# Fitting a minibinder to a phage tail assembly protein

The surface to be covered centers on a helical stretch where leucines mix with polar and acidic side chains, flanked by a short strand and several loops. It belongs to a phage tail assembly protein from a Hyphomicrobiales bacterium, and the sequence here may be just one domain.

Target: MTKLEVKLAHPIEGSGGLLKEVVFEKQPAAKHLIAHGSFLDTKGAIKWDVLSKYINDLTNLDFSEIERLNQLDFANIGQQLADWVYLDEKK

The binder has 75 residues and meets this surface with its first and third helices.

Starting binder: SEEEEEEQKETLLEFIRERAARLKKVMIERLGVSEEKAQKMTDAIVKKAEKGGIEEAFKGLEKLRRKMILILRNN

The predicted pose of the binder on its target:
Amino acid sequence: MTKLEVKLAHPIEGSGGLLKEVVFEKQPAAKHLIAHGSFLDTKGAIKWDVLSKYINDLTNLDFSEIERLNQLDFANIGQQLADWVYLDEKK
Amino acid sequence: SEEEEEEQKETLLEFIRERAARLKKVMIERLGVSEEKAQKMTDAIVKKAEKGGIEEAFKGLEKLRRKMILILRNN
């Protein structure tokens, strides 16, 4: 899978209109790990503050938009990113 | 509105079903879990969401994913 598209149950108002999904164009690279650390802790739980930095770097959302996400949509984004990076088969 | 809230809950339920199906597939294919056991584990989470426990189901998915990641890290 070459990109990750995550639909929002609660669309948010963004600078370009209503945002109904969040798109990661590519997986995290070494530079994101160097800049922010892992968005998962050593037990595999999501570090929500670090996740927000990954979303800001890898999608078109700014921090004000990220902060407006419904908490379950935010959790879903983090869980889908973790699946994509750590659980999905690499080809 | 009450109609919007119900639609959003139904959308979140579908997200949970999709994530549960993904984790079930990984359990079977990469962790060697039997289909029966993988289905039982993910069904428990989905049924919780169907009864209105959406947030609890997302937490259940996170806990399950966490265990799976730890197993894959430890070989």
């Amino acid at each position: 899978m070459t990109k990750l598209e995550v639909k929002l149950a609660h669309p948010i108002e963004g600078s370009g209109g209503l945002l109904k999904e969040v798109v990661f164009e590519k997986q995290p690279a070494a530079k994101h790990l160097i800049a922010h650390g892992s968005f998962l802790d050593t037990k595999g739980a999501i570090k929500w503050d670090v996740l927000s930095k990954y979303i800001n770097d890898l999608t078109n959302l700014d921090f004000s938009e990220i902060e407006r996400l419904n908490q379950l949509d935010f959790a879903n984004i983090g869980q889908q990113l973790a699946d994509w990076v750590y659980l999905d088969e690499k080809k | 509105s009450e109609e919007e809230e119900e639609e959003q809950k139904e959308t979140l339920l579908e997200f949970i079903r999709e994530r549960a199906a993904r984790l079930k597939k990984v359990m079977i294919e990469r962790l060697g879990v039997s289909e029966e056991k993988a289905q039982k584990m993910t069904d428990a989470i989905v049924k919780k969401a169907e009864k209105g426990g959406i947030e609890e189901a997302f937490k259940g998915l996170e806990k399950l994913r966490r265990k799976m990641i730890l197993i894959l890290r430890n070989n």

All structures and binding effects here are computed, and only experiments could confirm them. Each mutant is compared with the parent sequence, the best design up to that point. Swaps always name binder residues and are discarded unless noted.

## The target's helical face and its flanks

What happens with Leu23Phe, where the helix 1 leucine only grazes target Asp83 and Leu87?

Prediction: The swap is expected to hurt greatly. The ring packs against both residues, but binder Arg22 loses its salt bridge to target Asp88, so the added bulk may disturb its neighbors.

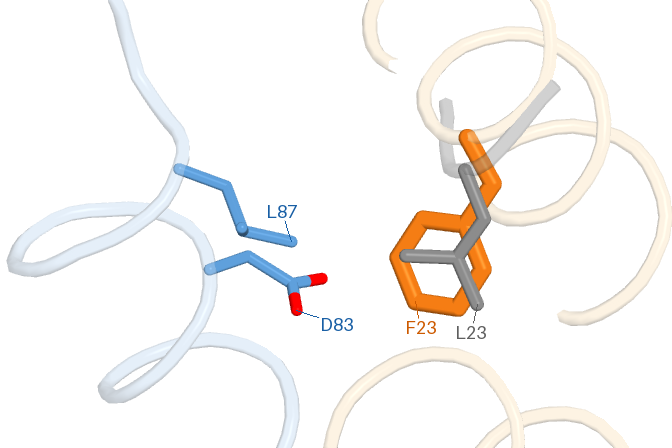
Leu23Phe beside target Asp83 and Leu87, with the old side chain gray, the new one orange and target residues blue. These views use one predicted model apiece and draw its polar contacts as dashes; the text goes by what most predictions agree on, which may be fewer bonds.

How does Glu7Gln/Leu12Phe/Met41Phe/Lys67Met fare? Of these, only Leu12 has steady contacts, with target Ala9 and Leu72.

Prediction: This mutant is predicted to be very harmful. No reliable bound arrangement emerges, leaving the cause unclear.

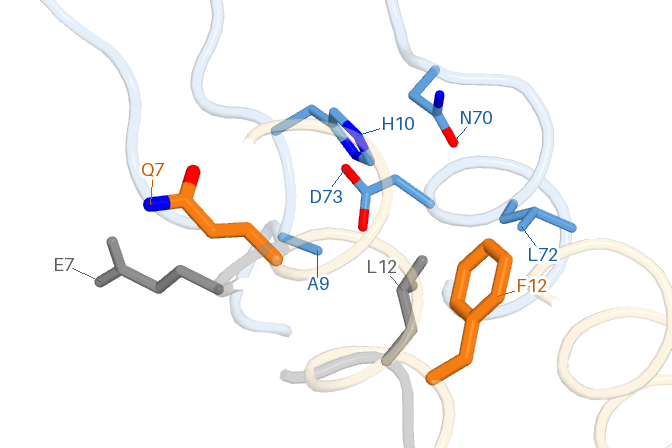
Leu12Phe and Glu7Gln, overlaid on the parent's pose near target Ala9, His10 and Leu72.

What about Arg65Phe in helix 3? The arginine hydrogen-bonds to target Gln79, pairs with Asp83 and rests against Leu87.

Prediction: It is predicted to stabilize the complex greatly, and becomes the parent sequence. The ring settles against target Leu40, Ala82 and Leu87, a nonpolar patch that probably suits it better than a charged group.

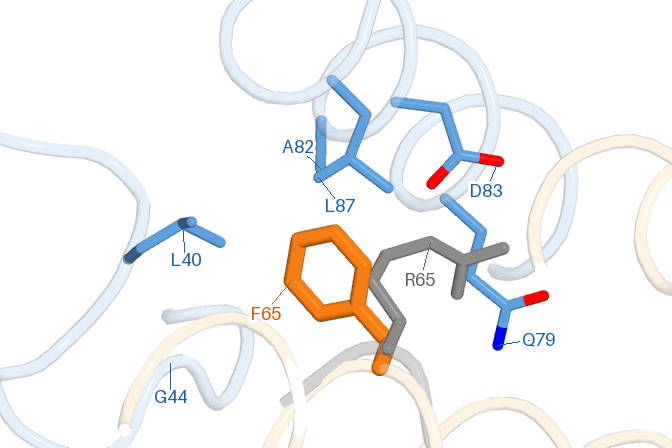
Arg65Phe among target Leu40, Gln79, Ala82, Asp83 and Leu87.

What does Arg19Ala/Ile54Val/Glu55Met/Leu72Ala do? Arg19 hydrogen-bonds to target Gln79 and forms a salt bridge with Asp83, while the others only brush the target.

Prediction: The set is expected to hurt badly. The model cannot place the binder with confidence. Losing the arginine's polar bonds is a plausible cause, though not an isolated one.

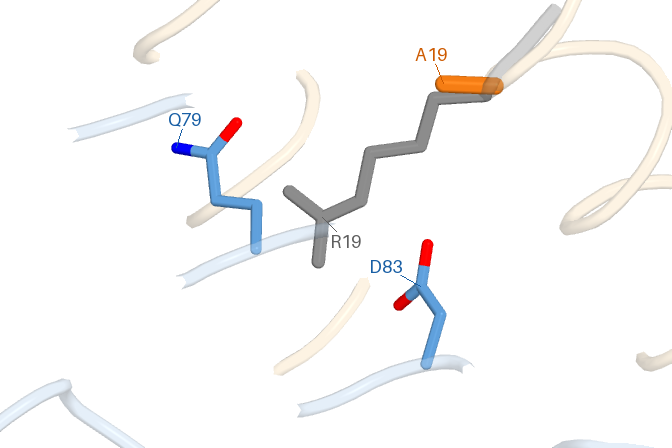
Arg19Ala, overlaid on the parent's pose beside target Gln79 and Asp83.

## The strand and the loops

How does Phe15Gln play out, where the helix 1 ring lies against target Lys7 and Asn76?

Prediction: It is predicted to be harmful. Glutamine hydrogen-bonds to Asn76 and the Lys7 backbone, but in this setting those bonds apparently do not repay the loss of the ring.

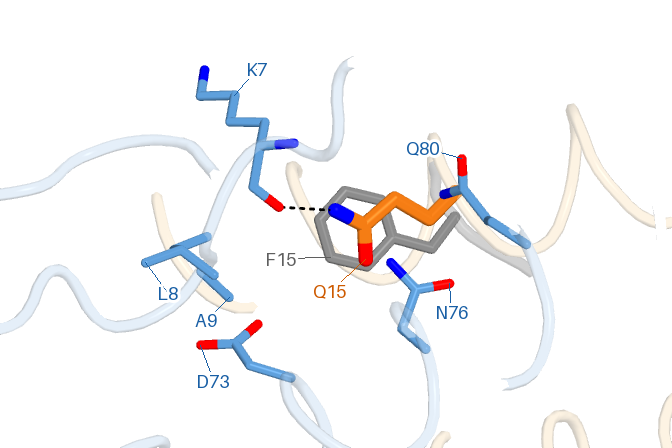
Phe15Gln near target Lys7 and Asn76.

What follows from Gln8Thr/Arg66Tyr/Ile69Ala/Arg73Gln? Gln8 hydrogen-bonds to target His10 and Arg73 to the target's Thr42 backbone. Arg66 covers target Gly44 and Ala45, and Ile69 meets target Tyr86.

Prediction: The complex is predicted to be strongly destabilized. Tyr66 picks up a bond to the Thr42 backbone, but both original hydrogen bonds vanish and Ala69 no longer reaches Tyr86. Any of these losses could contribute.

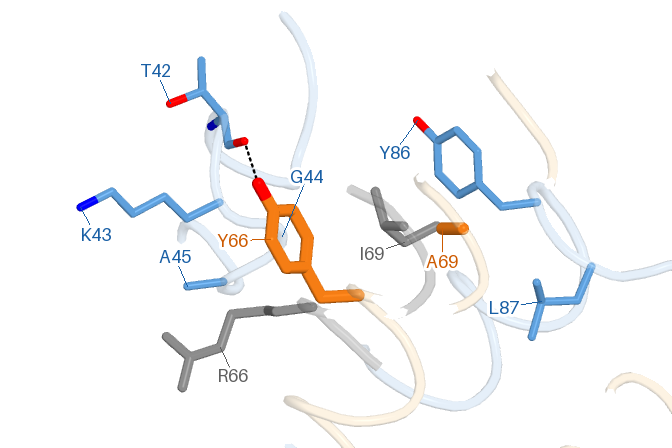
Arg66Tyr and Ile69Ala near target Thr42, Gly44 and Tyr86.

And Thr11Ile/Phe15Gln/Lys51Ala/Phe65Arg? Thr11 touches target Lys7 and Ala9, Phe15 touches target Lys7 and Asn76, Lys51 has no steady partner, and Phe65 occupies the nonpolar patch.

Prediction: These swaps are expected to hurt severely. Arg65 bonds to the target's Gly44 backbone but gives up Leu40 and Leu87. Given the earlier single swaps, positions 65 and 15 are both suspects.

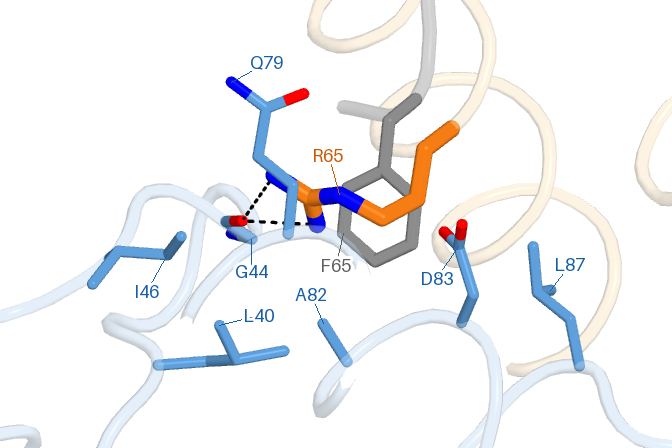
Phe65Arg near target Leu40, Gly44, Ala82 and Leu87.

What comes of Gln8Ala/Phe15Gln/Glu29Lys/Arg30Tyr? Gln8 bonds to target His10, Phe15 lies on target Lys7 and Asn76, Glu29 sits near the like-charged target Glu89, and Arg30 bonds to the target's Leu87 backbone.

Prediction: The combination is predicted to be very harmful. The like-charge pairing disappears and Gln15 makes its two bonds, but losing the ring and the bonds at positions 8 and 30 may outweigh that.

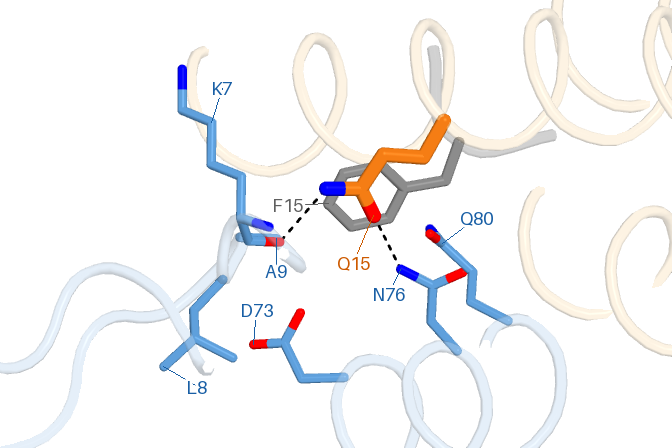
Phe15Gln beside target Lys7, Ala9 and Asn76.

Where does Gln8Ala/Thr11Ile/Met41Ile/Glu62Gly lead? Gln8 and Thr11 together contact target Lys7, Ala9 and His10. Met41 has no lasting contact, and Glu62 skims the target's Gly44 loop and Gln79.

Prediction: It is predicted to be harmless, with no clear gain. Ala8 and Ile11 pack along target residues 7 to 10, perhaps offsetting the lost His10 hydrogen bond.

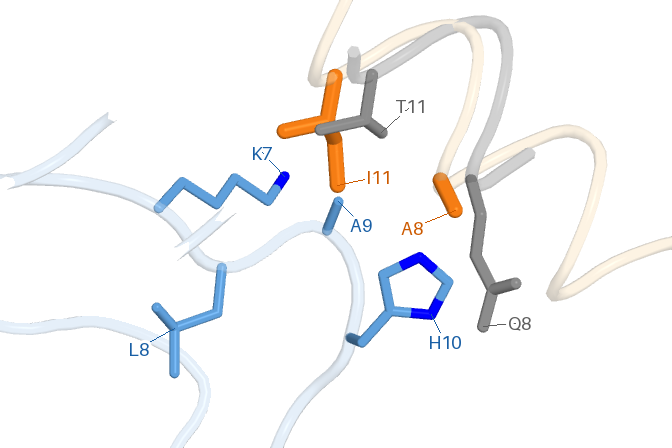
Thr11Ile and Gln8Ala along target Lys7, Leu8, Ala9 and His10.

## Along the binder's first helix

What is the effect of Arg22Lys, where arginine forms a salt bridge with target Asp83?

Prediction: The swap is expected to make little difference. Lysine still lies against Asp83 without the bridge, suggesting that this pairing is dispensable.

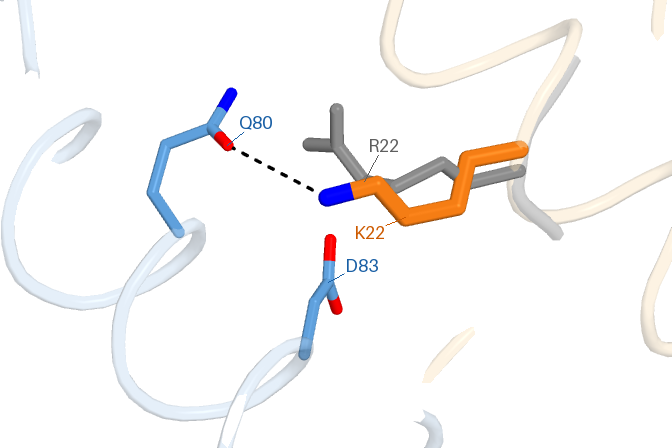
Arg22Lys near target Gln80 and Asp83.

How about Leu12Phe/Arg22Gln/Leu72Phe/Arg73Lys? Leu12 meets target Ala9 and Leu72, and Arg22 pairs with target Asp83. The binder's own Leu72 grazes target Leu87, and Arg73 bonds to target Thr42.

Prediction: This mutant is predicted to destabilize the complex sharply. Both rings add packing and Lys73 keeps the backbone bond, while Gln22 scarcely reaches Asp83. Losing that positive charge may matter, but the contacts do not clearly explain so large a drop.

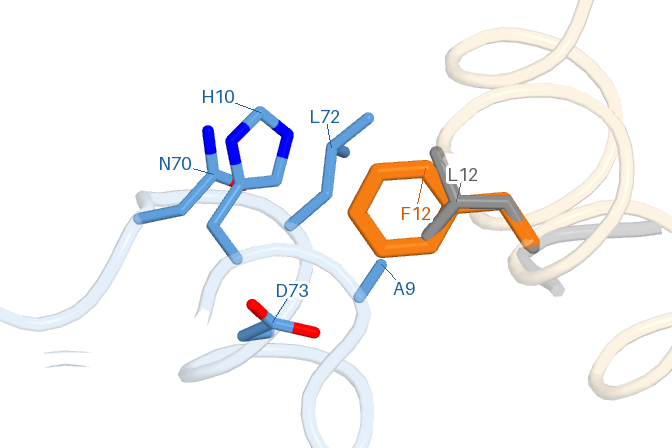
Leu12Phe among target Ala9, His10, Leu72 and Asp73.

What if Phe15Lys replaces the ring lying on target Lys7 and Asn76?

Prediction: It is expected to hurt a great deal. Lysine touches the same residues without glutamine's hydrogen bonds, and its charge is probably unwelcome beside target Lys7.

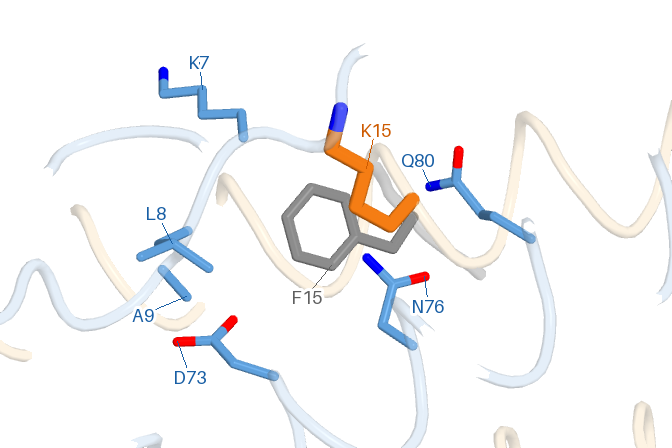
Phe15Lys beside target Lys7 and Asn76.

What does Thr11Ile/Leu12Phe/Phe15Gln/Arg66Gln bring? The first three residues cover target Lys7, Ala9, Leu72 and Asn76, while Arg66 rests on target Gly44 and Ala45.

Prediction: It is predicted to be helpful, and all four swaps enter the parent sequence. Phe12 extends to target His10 and Asp73, Gln15 bonds to target Asn76 and the Lys7 backbone, and Ile11 and Gln66 keep their predecessors' partners. Since Phe15Gln alone is unfavorable, its value seems to depend on its neighbors.

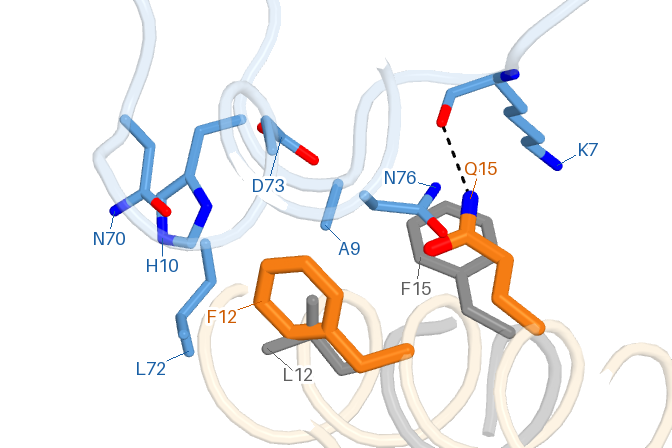
Leu12Phe and Phe15Gln near target Lys7, His10, Leu72 and Asn76.

## Across both contact helices

How does Leu23Phe/Phe58Leu/Glu62Gly/Met68Ile turn out? Phe58 lies against target Leu72 and Asn76, and the others make only glancing contacts.

Prediction: Together they are expected to help, and the parent sequence takes all four. Leu58 keeps both partners and adds a backbone hydrogen bond with target Gln79, while Phe23 meets target Asp83 and Leu87. Binder Glu14 now pairs with target Lys7, and Gln15 bonds to target Gln80. A small shift in fit may accommodate Phe23, so costly alone, but no single swap can take the credit.

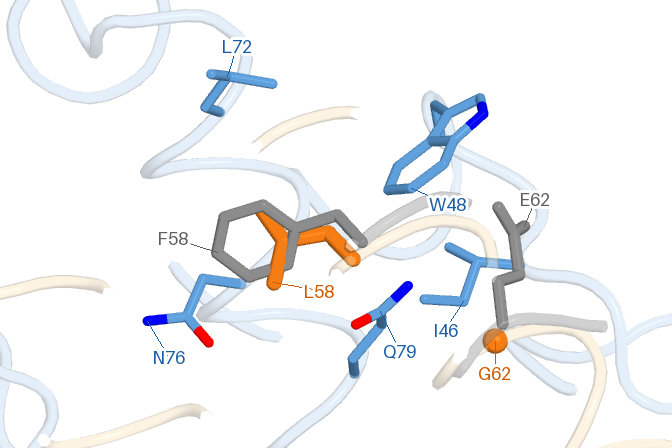
Phe58Leu and Glu62Gly near target Ile46, Leu72, Asn76 and Gln79.

What does Gln15Phe do now, with glutamine bonded to the target's Lys7 backbone, Asn76 and Gln80?

Prediction: Restoring the ring is predicted to destabilize the complex. It packs against Asn76 and Gln80 but cannot make those bonds, and binder Glu14 loses its salt bridge. The preference has reversed, probably because glutamine now belongs to a fuller polar network.

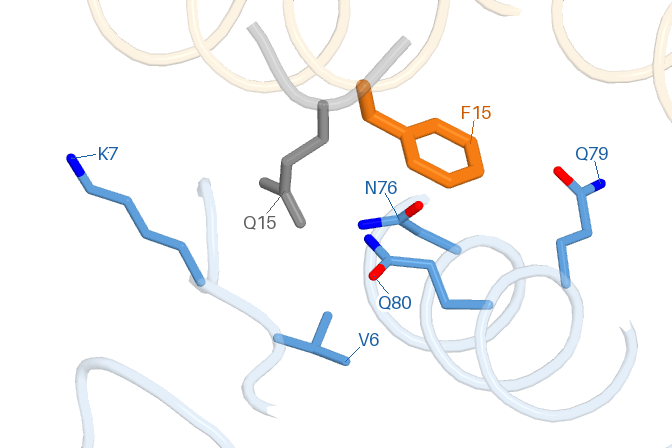
Gln15Phe near target Lys7, Asn76 and Gln80.

What about Arg22Lys/Leu61Glu/Leu72Phe/Arg73Gln? Arg22 and Arg73 bond to the target backbone at Asp83 and Thr42, while binder Leu61 and Leu72 brush target Gln79 and Leu87, respectively.

Prediction: The mutant is predicted to be highly harmful. Lys22 pairs with target Asp88 and Phe72 leans on Leu87, but both backbone bonds go. Those losses, or the new charge at position 61, may be responsible.

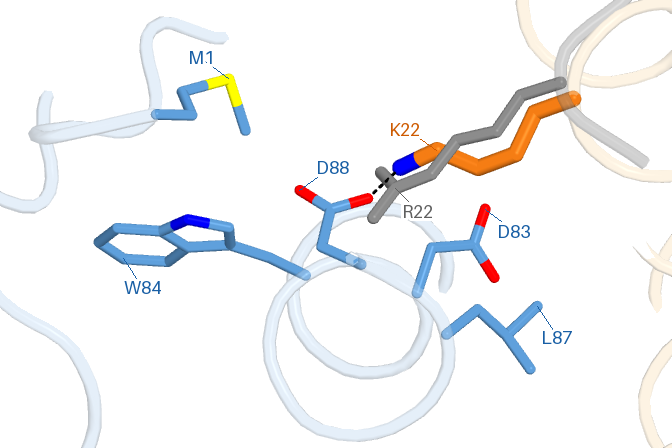
Arg22Lys near target Asp83, Leu87 and Asp88.

How does Phe65Leu compare, given that the ring now touches target Leu40, Gly44, Ala82, Tyr86 and Leu87?

Prediction: It is predicted to be harmless, though the parent sequence keeps Phe65. Leucine retains Ala82 and Leu87, which suggests that nonpolar cover there matters more than aromaticity.

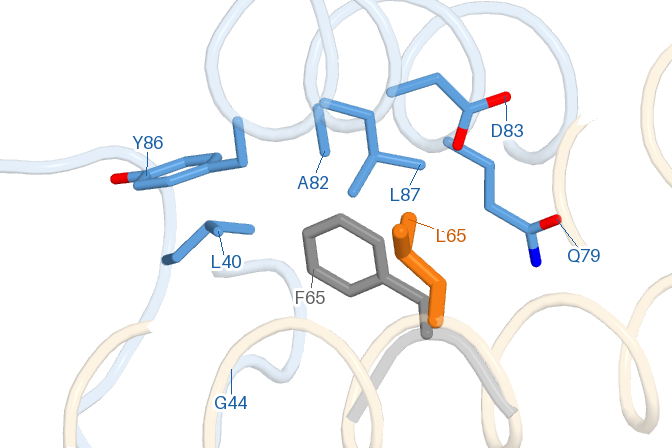
Phe65Leu among target Leu40, Ala82, Tyr86 and Leu87.

What happens with Arg19Gly/Glu55Val/Phe65Leu/Ile69Phe? Arg19 engages target Gln79, Gln80 and Asp83, Glu55 touches target Leu72, Phe65 fills the nonpolar patch, and Ile69 meets target Tyr86.

Prediction: These swaps are expected to hurt greatly. No trustworthy model of the complex results. With Phe65Leu tolerated alone, suspicion falls on the others, especially Arg19Gly, which removes a bonding side chain and may weaken the helix.

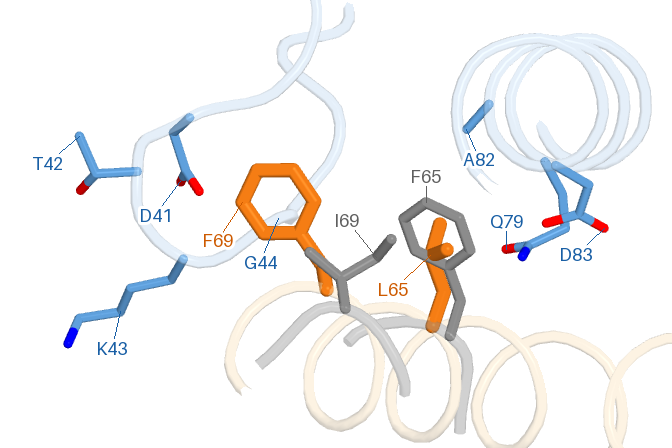
Phe65Leu and Ile69Phe, overlaid on the parent's pose near target Thr42, Gly44 and Ala82.

## What this surface wants

The best design overall carries Thr11Ile/Leu12Phe/Phe15Gln/Leu23Phe/Phe58Leu/Glu62Gly/Arg65Phe/Arg66Gln/Met68Ile. Its interface is modelled with confidence, and it is predicted to bind far better than the starting binder.

Final binder: SEEEEEEQKEIFLEQIRERAARFKKVMIERLGVSEEKAQKMTDAIVKKAEKGGIEEALKGLGKLFQKIILILRNN

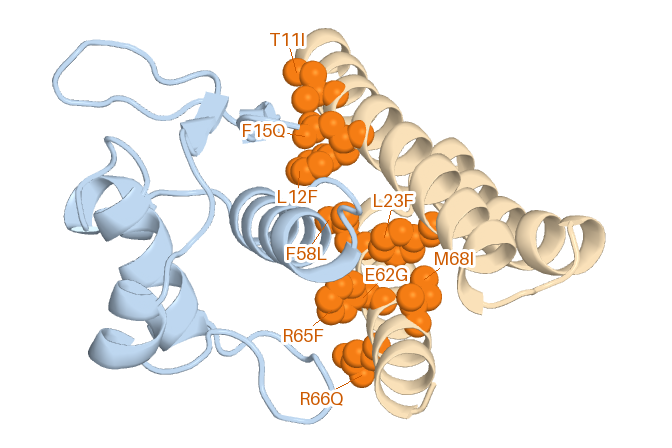
The final complex, with the target pale blue, the binder pale orange and side chains that differ from the start as orange spheres.

The predictions most clearly favor a hydrophobic side chain at binder position 65, either phenylalanine or leucine, over target Ala82 and Leu87. Near the target's strand, they favor Ile11 and Phe12 for packing alongside a hydrogen-bonding Gln15. That glutamine is favored only in the company of other swaps, as is Phe23, which arrives with Leu58, Gly62 and Ile68.

The favored design also keeps binder Arg19 against target Gln79 and Asp83, Ile69 on target Tyr86, and Arg30 and Arg73 bonded to the target backbone. Support for these is weaker, since each changes only in combinations. Position 22 accepts arginine or lysine where tested alone.

The predictions argue against arginine at binder position 65, lysine at 15 and, more tentatively, a very small residue at 19. Extra contacts alone are a poor guide here, so each side chain is best judged together with its neighbors.